Interviewer: A glutamate sits on a helix of the target, near a strand and a stretch of loop. The protein is the ribosomal processing cysteine protease Prp from Eubacteriales, and the binder is a nanobody, with both chains numbered sequentially.

The target sequence is MIRVKVYKSNEGKIQGFKCFGHAGYAYAGEDIVCAAVSMLVINTINSIEKFLPEEHFTVKTDEESGLIDFKFSNDPSEKAELLLNSMVLGLQTVEKNYESKYVKLEF

The starting nanobody is QVQLQESGGGLVMTGGSLRLSCAVSGRTSSIYLYAWFRQAPGKEREFVSGMKTITDNKYSADSVKDRFTISRDKTKNTVYLQMNSLKPEDTAVYYCAASDEWTRTRPVSPSDMDYWGQGTQVTVSS

Co-folded model of the target and the binder:
């Protein structure tokens, strides 16, 4: 199972996310879920780096556990928030389509 | 507990090419960034090129942009620096480095790196 913790401020503003784990699937369905989650997360980080050069953040990873821990260093801009919320929307769609068997979001 | 060992340095003519290798061993699963730095005599150690392991993004200093390319072979646990169109000002000791964490606050600094190799000399003659 892939778990995604969404970091939020007391005011509900998205501050980052932590994902970790593996889909735990025996066959090709696991490949599809892992690919969808990976593309959503990687594209979001790449988009922040490419399009929002003023944004400051940290990333910690561990390939063995599947950890990606992303945090804005300061309050994110509205554009950075939009990109993270877009990622969360996509991850929620994957969670729903697979009945929370392979991906689970926590807020 | 990550060990880095550079090789492939040497003497090369202006306009020539050289490929540096960095053998990586130990617990590498948490490494987010691999980078090459260089230090010319009497100068501070400076960033050359880097790559992120998760996003596959590559970055190079302006002075080597379009001439140097960082790459990684995961099966061999080796990081490379392909250096083309070499100039005398590229003469330096080249260091392989790695970090468990990346922050984007400015160009990559030596203080951002957690692990260092011993260095390999590159000399570019006229």
């Amino acid at each position: 199972m892939i778990r995604v913790k969404v970091y939020k401020s007391n005011e509900g503003k998205i501050q980052g996310f932590k994902c970790f784990g593996h889909a735990g699937y025996a066959y090709a369905g696991e490949d599809i879920v892992c690919a969808a989650v990976s593309m959503l997360v990687i594209n979001t980080i790449n988009s922040i780096e490419k399009f929002l050069p003023e944004e400051h953040f940290t990333v910690k990873t561990d390939e063995e556990s599947g950890l990606i821990d992303f945090k804005f260093s300061n309050d994110p801009s509205e554009k950075a928030e939009l990109l993270l919320n877009s990622m969360v929307l996509g991850l929620q769609t994957v969670e729903k389509n697979y009945e929370s068997k392979y991906v689970k979001l926590e807020f | 507990q990550v060990q880095l060992q550079e090789s492939g340095g040497g003497l090369v003519m202006t306009g020539g090419s050289l490929r540096l290798s960095c053998a990586v061993s130990g617990r590498t699963s948490s490494i987010y960034l691999y980078a090459w730095f260089r230090q010319a005599p009497g100068k501070e150690r400076e960033f050359v090129s880097g790559m992120k392991t998760i996003t596959d993004n590559k970055y190079s200093a302006d002075s080597v942009k379009d001439r140097f390319t960082i790459s990684r072979d995961k099966t061999k646990n080796t990081v490379y620096l392909q250096m083309n169109s070499l100039k005398p000002e590229d003469t330096a000791v080249y260091y392989c480095a790695a970090s468990d964490e990346w922050t984007r606050t400015r160009p990559v600094s030596p203080s951002d790196m957690d692990y260092w190799g011993q260095g390999t000399q590159v000399t570019v003659s006229s």

How does the nanobody meet that glutamate?

Designer: It is the target's E49, and the binder's K52, N57 and R104 all reach it. These structures and all effects on binding come from prediction, so they are presumably sensible guesses, but none is measured.

Interviewer: The first variant changes E to N at position 101 and R to H at position 104, both in CDR3. What happens?

Designer: It is predicted to bind far worse, with no reliable placement. The binder's E101 originally rests on the target's K60, while its R104 hydrogen-bonds to the target backbone at I48, E49, L52 and E55. Either loss could matter.

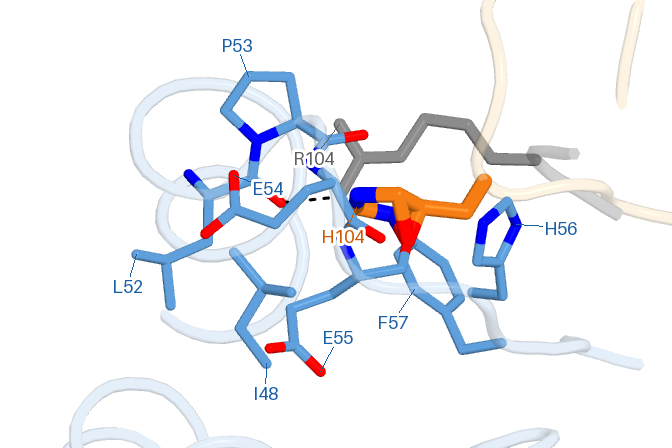
R to H at position 104 near target L52, E55 and F57, with the old side chain gray, the new one orange and target residues blue. The close-ups each come from a single predicted structure, whose polar contacts are dashed; some don't hold up in repeat predictions, and the text doesn't count them.

Interviewer: What about W to Y at position 102, also in CDR3?

Designer: That is predicted to be harmless, with no clear gain. Tyrosine keeps the backbone hydrogen bond to the target's strand at V59 and adds contact with its F57. The starting design remains the parent sequence.

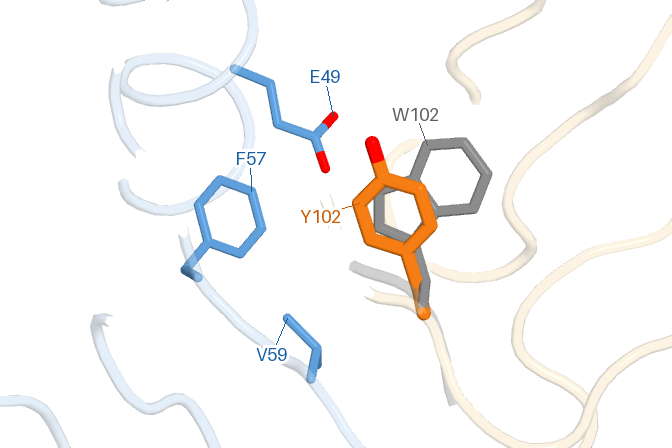
W to Y at position 102, with target E49, F57 and V59.

Interviewer: And S to N at position 29 in CDR1, with I to T at position 54 in CDR2?

Designer: The modelled interaction gets much weaker, and the pose becomes uncertain. The binder's S29 hydrogen-bonds to the target's D62 and E63, and its I54 lies against the target's T61 and I68. A larger residue at the first site or a more polar one at the second might be responsible.

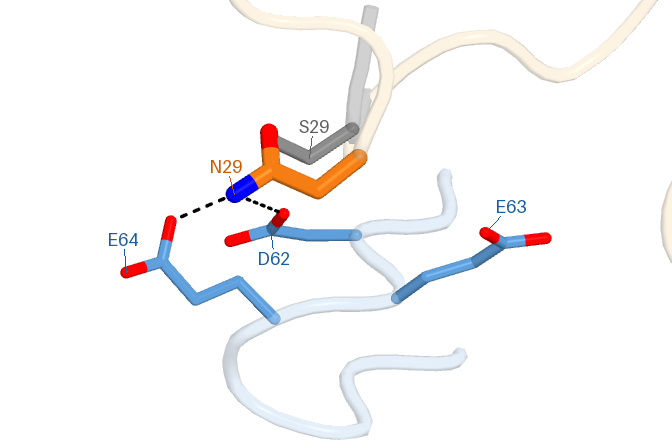
S to N at position 29, with target D62, E63 and E64.

Interviewer: How does R to N at position 104 fare alone?

Designer: Predicted binding is essentially unchanged, and the parent sequence stays. Asparagine reaches less of the target but keeps hydrogen bonds to its backbone at E55 and F57, while the binder's T55 gains contact with the target's I42. Arginine's full reach seems dispensable here.

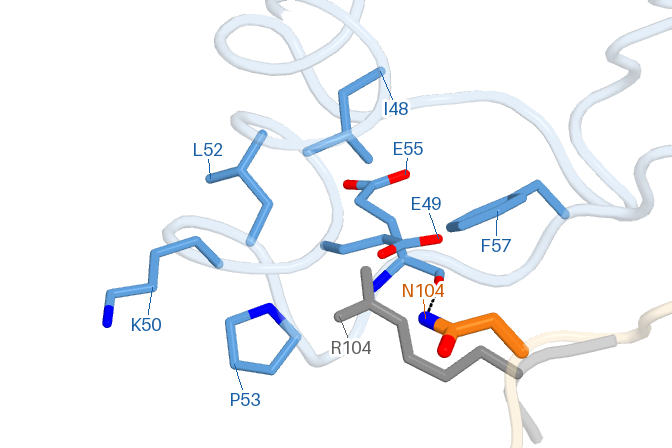
R to N at position 104, with target E49, E55 and F57.

Interviewer: Suppose we combine S to R at position 30, I to H at position 54 and R to W at position 104.

Designer: The combination is computed to be unfavorable, and its placement is doubtful. The binder's S30 only grazes the target's T61 and D62, but the other replacements remove an aliphatic contact and arginine's hydrogen bonding. Their effects cannot be separated.

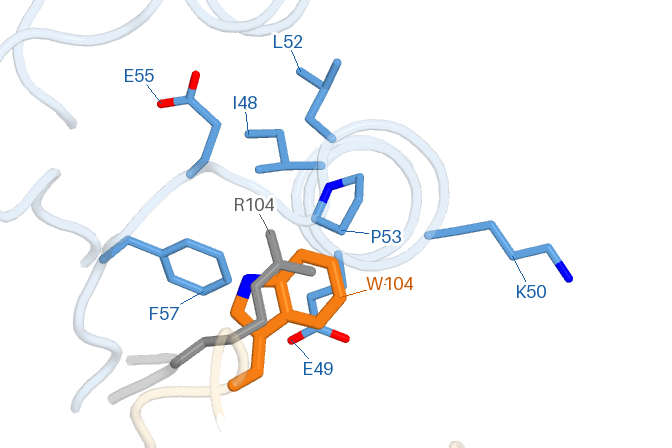
R to W at position 104, with target E49, L52, E55 and F57.

Interviewer: What of T to V at position 53, D to E at position 100 and W to Y at position 102?

Designer: Together they are predicted to boost binding, and this becomes the parent sequence. The binder's Y102 again meets the target's F57, while its V53 and E100 make little or no contact. Elsewhere, binder R27 gains a salt bridge to target E64, and binder Y32 a hydrogen bond to target E49. Tyrosine alone makes no difference, so the gain may reflect indirect adjustments of the loops.

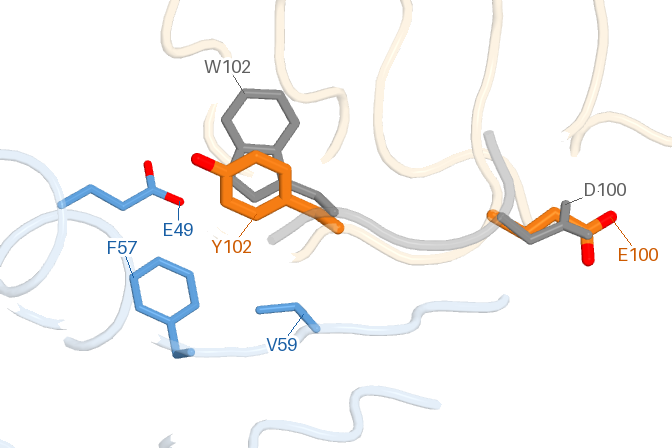
W to Y at position 102 and D to E at position 100, with target E49, F57 and V59.

Interviewer: From there, what do T to N at position 55 and T to I at position 103 do?

Designer: They are predicted to diminish binding. In CDR2, asparagine hydrogen-bonds to the target's N46 and touches I42, but gives up threonine's contact with I45. In CDR3, isoleucine touches the target's T58 without threonine's hydrogen bond. The new bonds from the binder's R27 and Y32 also vanish, and neither replacement is kept.

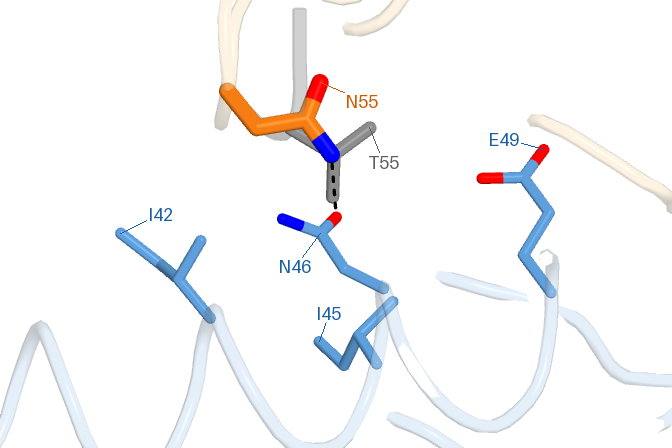
T to N at position 55, with target I42, I45, N46 and E49.

Interviewer: And Y to W at position 32, in CDR1, with R to F at position 104?

Designer: That variant is predicted to bind much worse and has no convincing pose. The binder's Y32 lies on the target's V59 and T61 and bonds to E49. Tryptophan lacks its hydroxyl, and phenylalanine's ring cannot donate arginine's hydrogen bonds, so both are plausible causes.

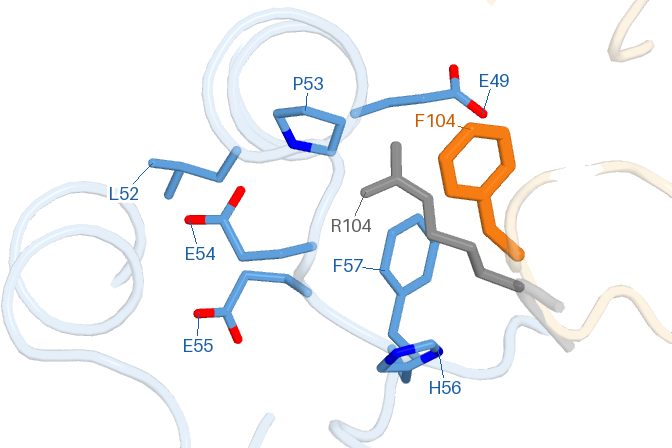
R to F at position 104, with target E49, L52, E55 and F57.

Interviewer: Take I to E at position 54, N to M at position 57 and Y to F at position 102.

Designer: The set is predicted to be very harmful, leaving the binding mode unresolved. Glutamate brings negative charge to an already acidic site, methionine forfeits hydrogen bonds to the target's N46 and E49, and phenylalanine drops a hydroxyl. No single replacement can be blamed.

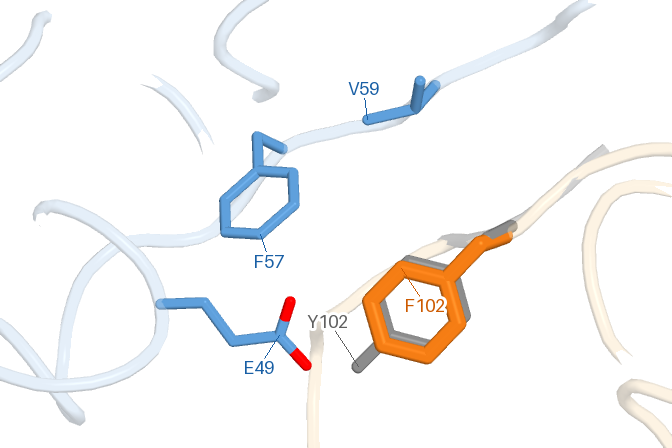
Y to F at position 102, with target E49, F57 and V59.

Interviewer: What comes of S to P at position 29 and T to R at position 103?

Designer: The modelled interaction gets weaker. Proline, with neither a hydroxyl nor a backbone NH, loses serine's hydrogen bonds and just brushes the target's T61 and D62. Arginine finds no lasting partner in place of the target's T58, and several CDR2 contacts with the helix disappear.

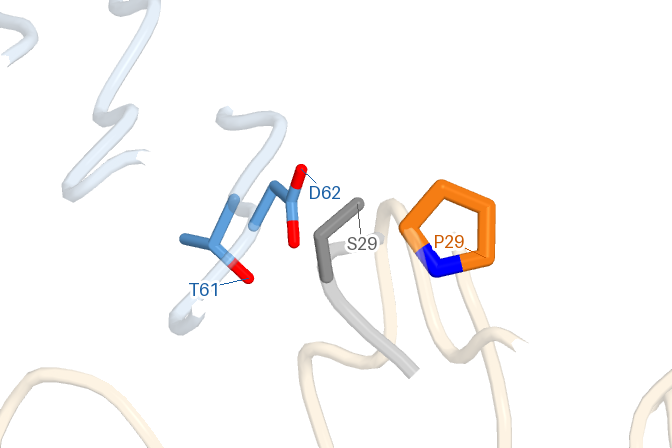
S to P at position 29, with target T61 and D62 and the old binder laid onto the new pose.

Interviewer: How about K to H at position 52, in CDR2?

Designer: This is predicted to be helpful, and it joins the parent sequence. Lysine's salt bridge with the target's E49 gives way to a histidine hydrogen bond, and the binder's Y102 gains contact with the target's V59. Perhaps the shorter side chain lets its neighbors settle more closely.

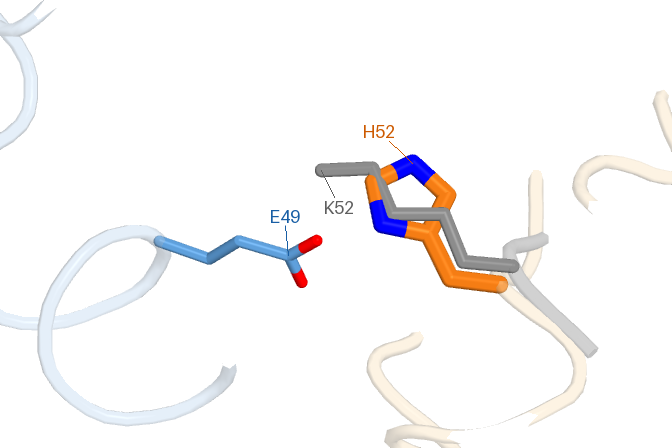
K to H at position 52, with target E49.

Interviewer: What if we now change Y to W at position 102?

Designer: Predicted binding is greatly diminished, although the two residues are interchangeable in the starting design. Tryptophan keeps tyrosine's contacts and also touches the target's E49, while the binder's R104 loses its bond to the backbone of target L52. The larger ring may fit the altered surroundings poorly, but the contacts do not explain so large a drop.

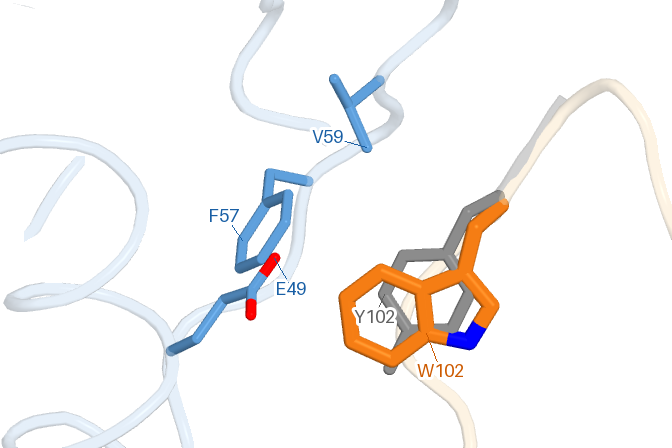
Y to W at position 102, with target E49, F57 and V59.

Interviewer: And I to F at position 54 with T to V at position 103?

Designer: The pair is computed to be favorable, giving a new parent sequence. Where isoleucine touches only the target's T61, phenylalanine spans V41, I42, I45, T61 and I68, a largely hydrophobic patch across helix and strands. Valine rests on the target's T58 without a hydrogen bond. The binder's Y102 now bonds to the target's E49, as its Y32, H52 and T55 cease to. Filling the patch is the likeliest benefit, though neither replacement is tested alone.

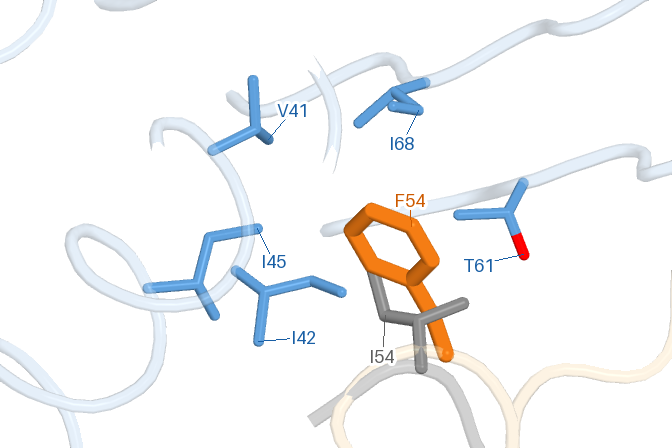
I to F at position 54, with target V41, I42, I45, T61 and I68.

Interviewer: What follows from S to R at position 29 and V to L at position 103?

Designer: The variant is predicted to bind far worse, with no dependable pose. Arginine might seem suited to the target's acidic D62, E63 and E64, but it replaces a small residue that hydrogen-bonds there at close range. Leucine also adds bulk beside the target's T58, so the cause is ambiguous.

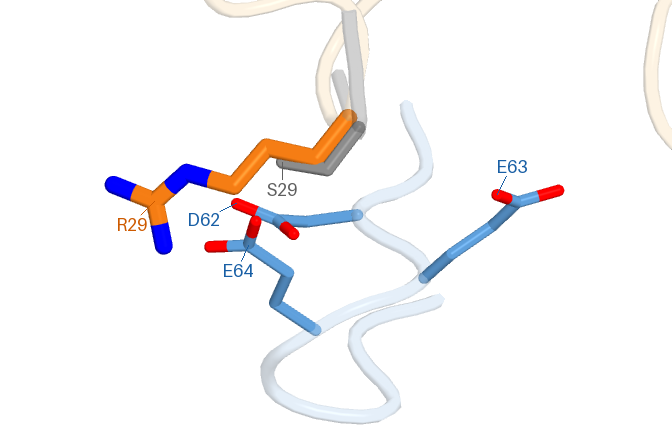
S to R at position 29, with target D62, E63 and E64 and the variant laid onto the earlier design's pose.

Interviewer: Consider F to I at position 54, T to N at position 55 and R to N at position 104.

Designer: The modelled interaction gets far weaker. Isoleucine reaches only the target's I42 and I68, the binder's N55 only the target's N46, and its N104 loses E49 and much of the adjoining loop. Since that last replacement is tolerated in the starting design, I suspect the thinner hydrophobic packing.

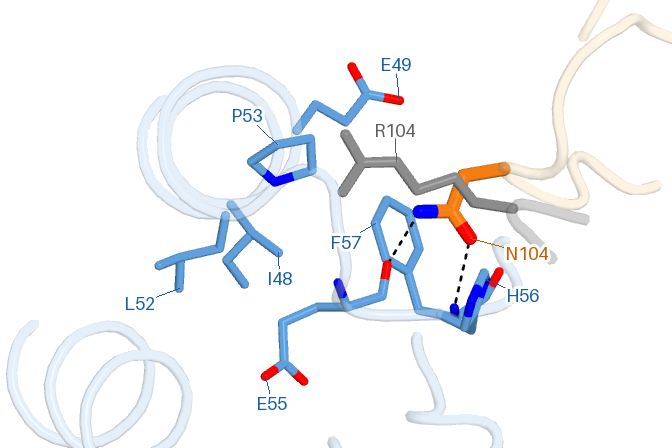
R to N at position 104, with target E49, L52, E55 and F57.

Interviewer: What does T to S at position 55 do by itself?

Designer: It is predicted to be very harmful. Threonine sits against the target's I42, I45 and N46, whereas serine hardly reaches the helix. The binder's F54 also loses the target's V41. One methyl group apparently helps seat this part of CDR2.

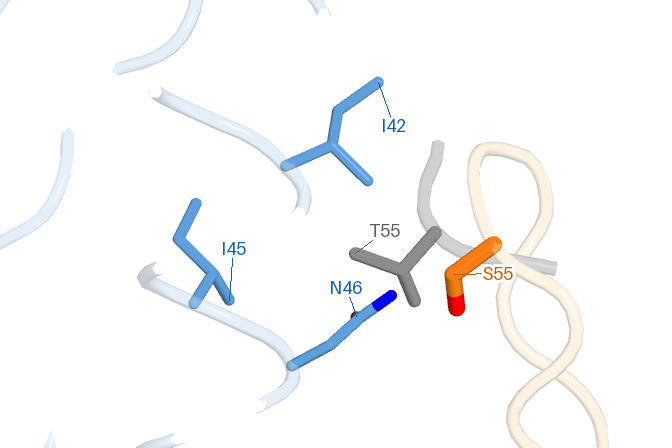
T to S at position 55, with target I42, I45 and N46.

Interviewer: And Y to N at position 102?

Designer: That is computed to be strongly unfavorable. Asparagine retains the target's V59 but not E49 or F57. The binder's Y32 and H52 regain bonds to that glutamate, yet binder residues 103 to 105 lose contacts along the target's H56 to T58. The ring seems to brace CDR3 against the strand.

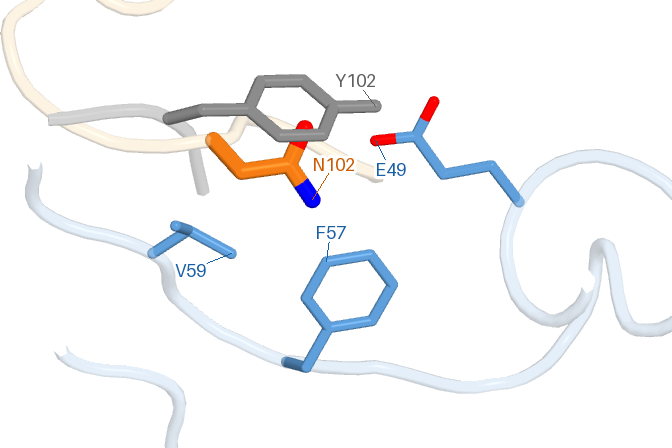
Y to N at position 102, with target E49, F57 and V59.

Interviewer: How do V to N at position 53 and N to R at position 57 fare?

Designer: They are predicted to diminish binding. Position 53 has little contact either way. Arginine exchanges a hydrogen bond to the target's N46 for a salt bridge to its E49, which suggests that an extra charge pair does not guarantee a gain.

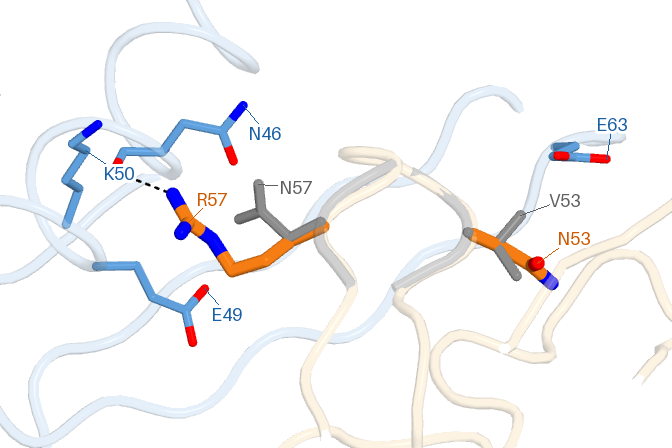
N to R at position 57 and V to N at position 53, with target N46, E49 and E63.

Interviewer: What about Y to K at position 102?

Designer: It is predicted to bind much worse, and no pose can be trusted. Lysine could in principle pair with the target's E49, but it has no flat ring to lay against F57 and V59.

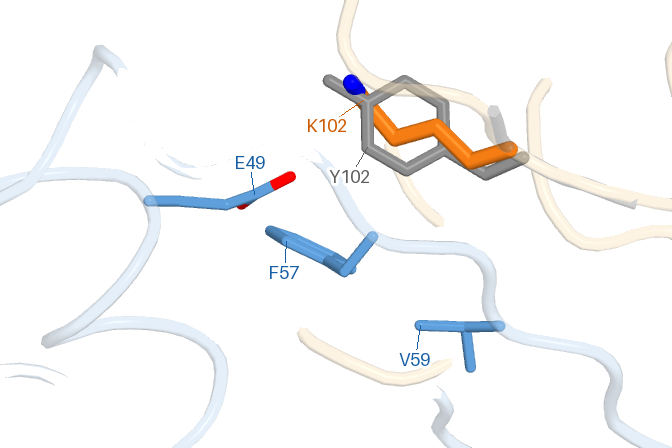
Y to K at position 102, with target E49, F57 and V59.

Interviewer: Which design comes out best overall?

Designer: The one carrying H52, V53, F54, E100, Y102 and V103. It is predicted to bind far better than the start, with a confidently modelled interface.

Its sequence is QVQLQESGGGLVMTGGSLRLSCAVSGRTSSIYLYAWFRQAPGKEREFVSGMHVFTDNKYSADSVKDRFTISRDKTKNTVYLQMNSLKPEDTAVYYCAASEEYVRTRPVSPSDMDYWGQGTQVTVSS

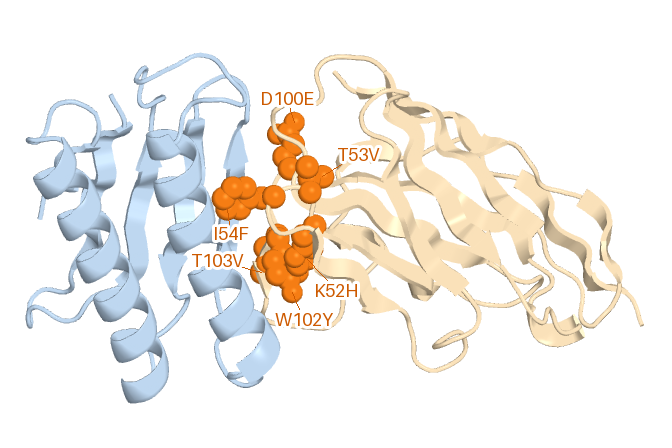
The final complex, with the target pale blue, the binder pale orange and side chains that differ from the start as orange spheres.

Interviewer: So what does this target want from a binder?

Designer: The predictions favor hydrophobic coverage of the target's helix around I42 and I45, supplied by the binder's aromatic F54 and methyl-bearing T55. They also favor backbone pairing from CDR3 to the target's F57 and V59, with tyrosine at binder position 102 covering both and bonding to E49. Binder position 104 appears to suit a hydrogen-bond donor such as arginine or, in the starting design, asparagine. Histidine is preferred to lysine at binder position 52.

With less certainty, they favor keeping the binder's S29 by the acidic loop, its Y32 on the strand, its N57 by the target's N46, and a compact residue at 103. Avoid serine at binder position 55 and replacing the tyrosine at 102 once its neighbors are fitted around it. Be wary of polar residues at 54, rings at 104, and positive charges added simply because the target is acidic.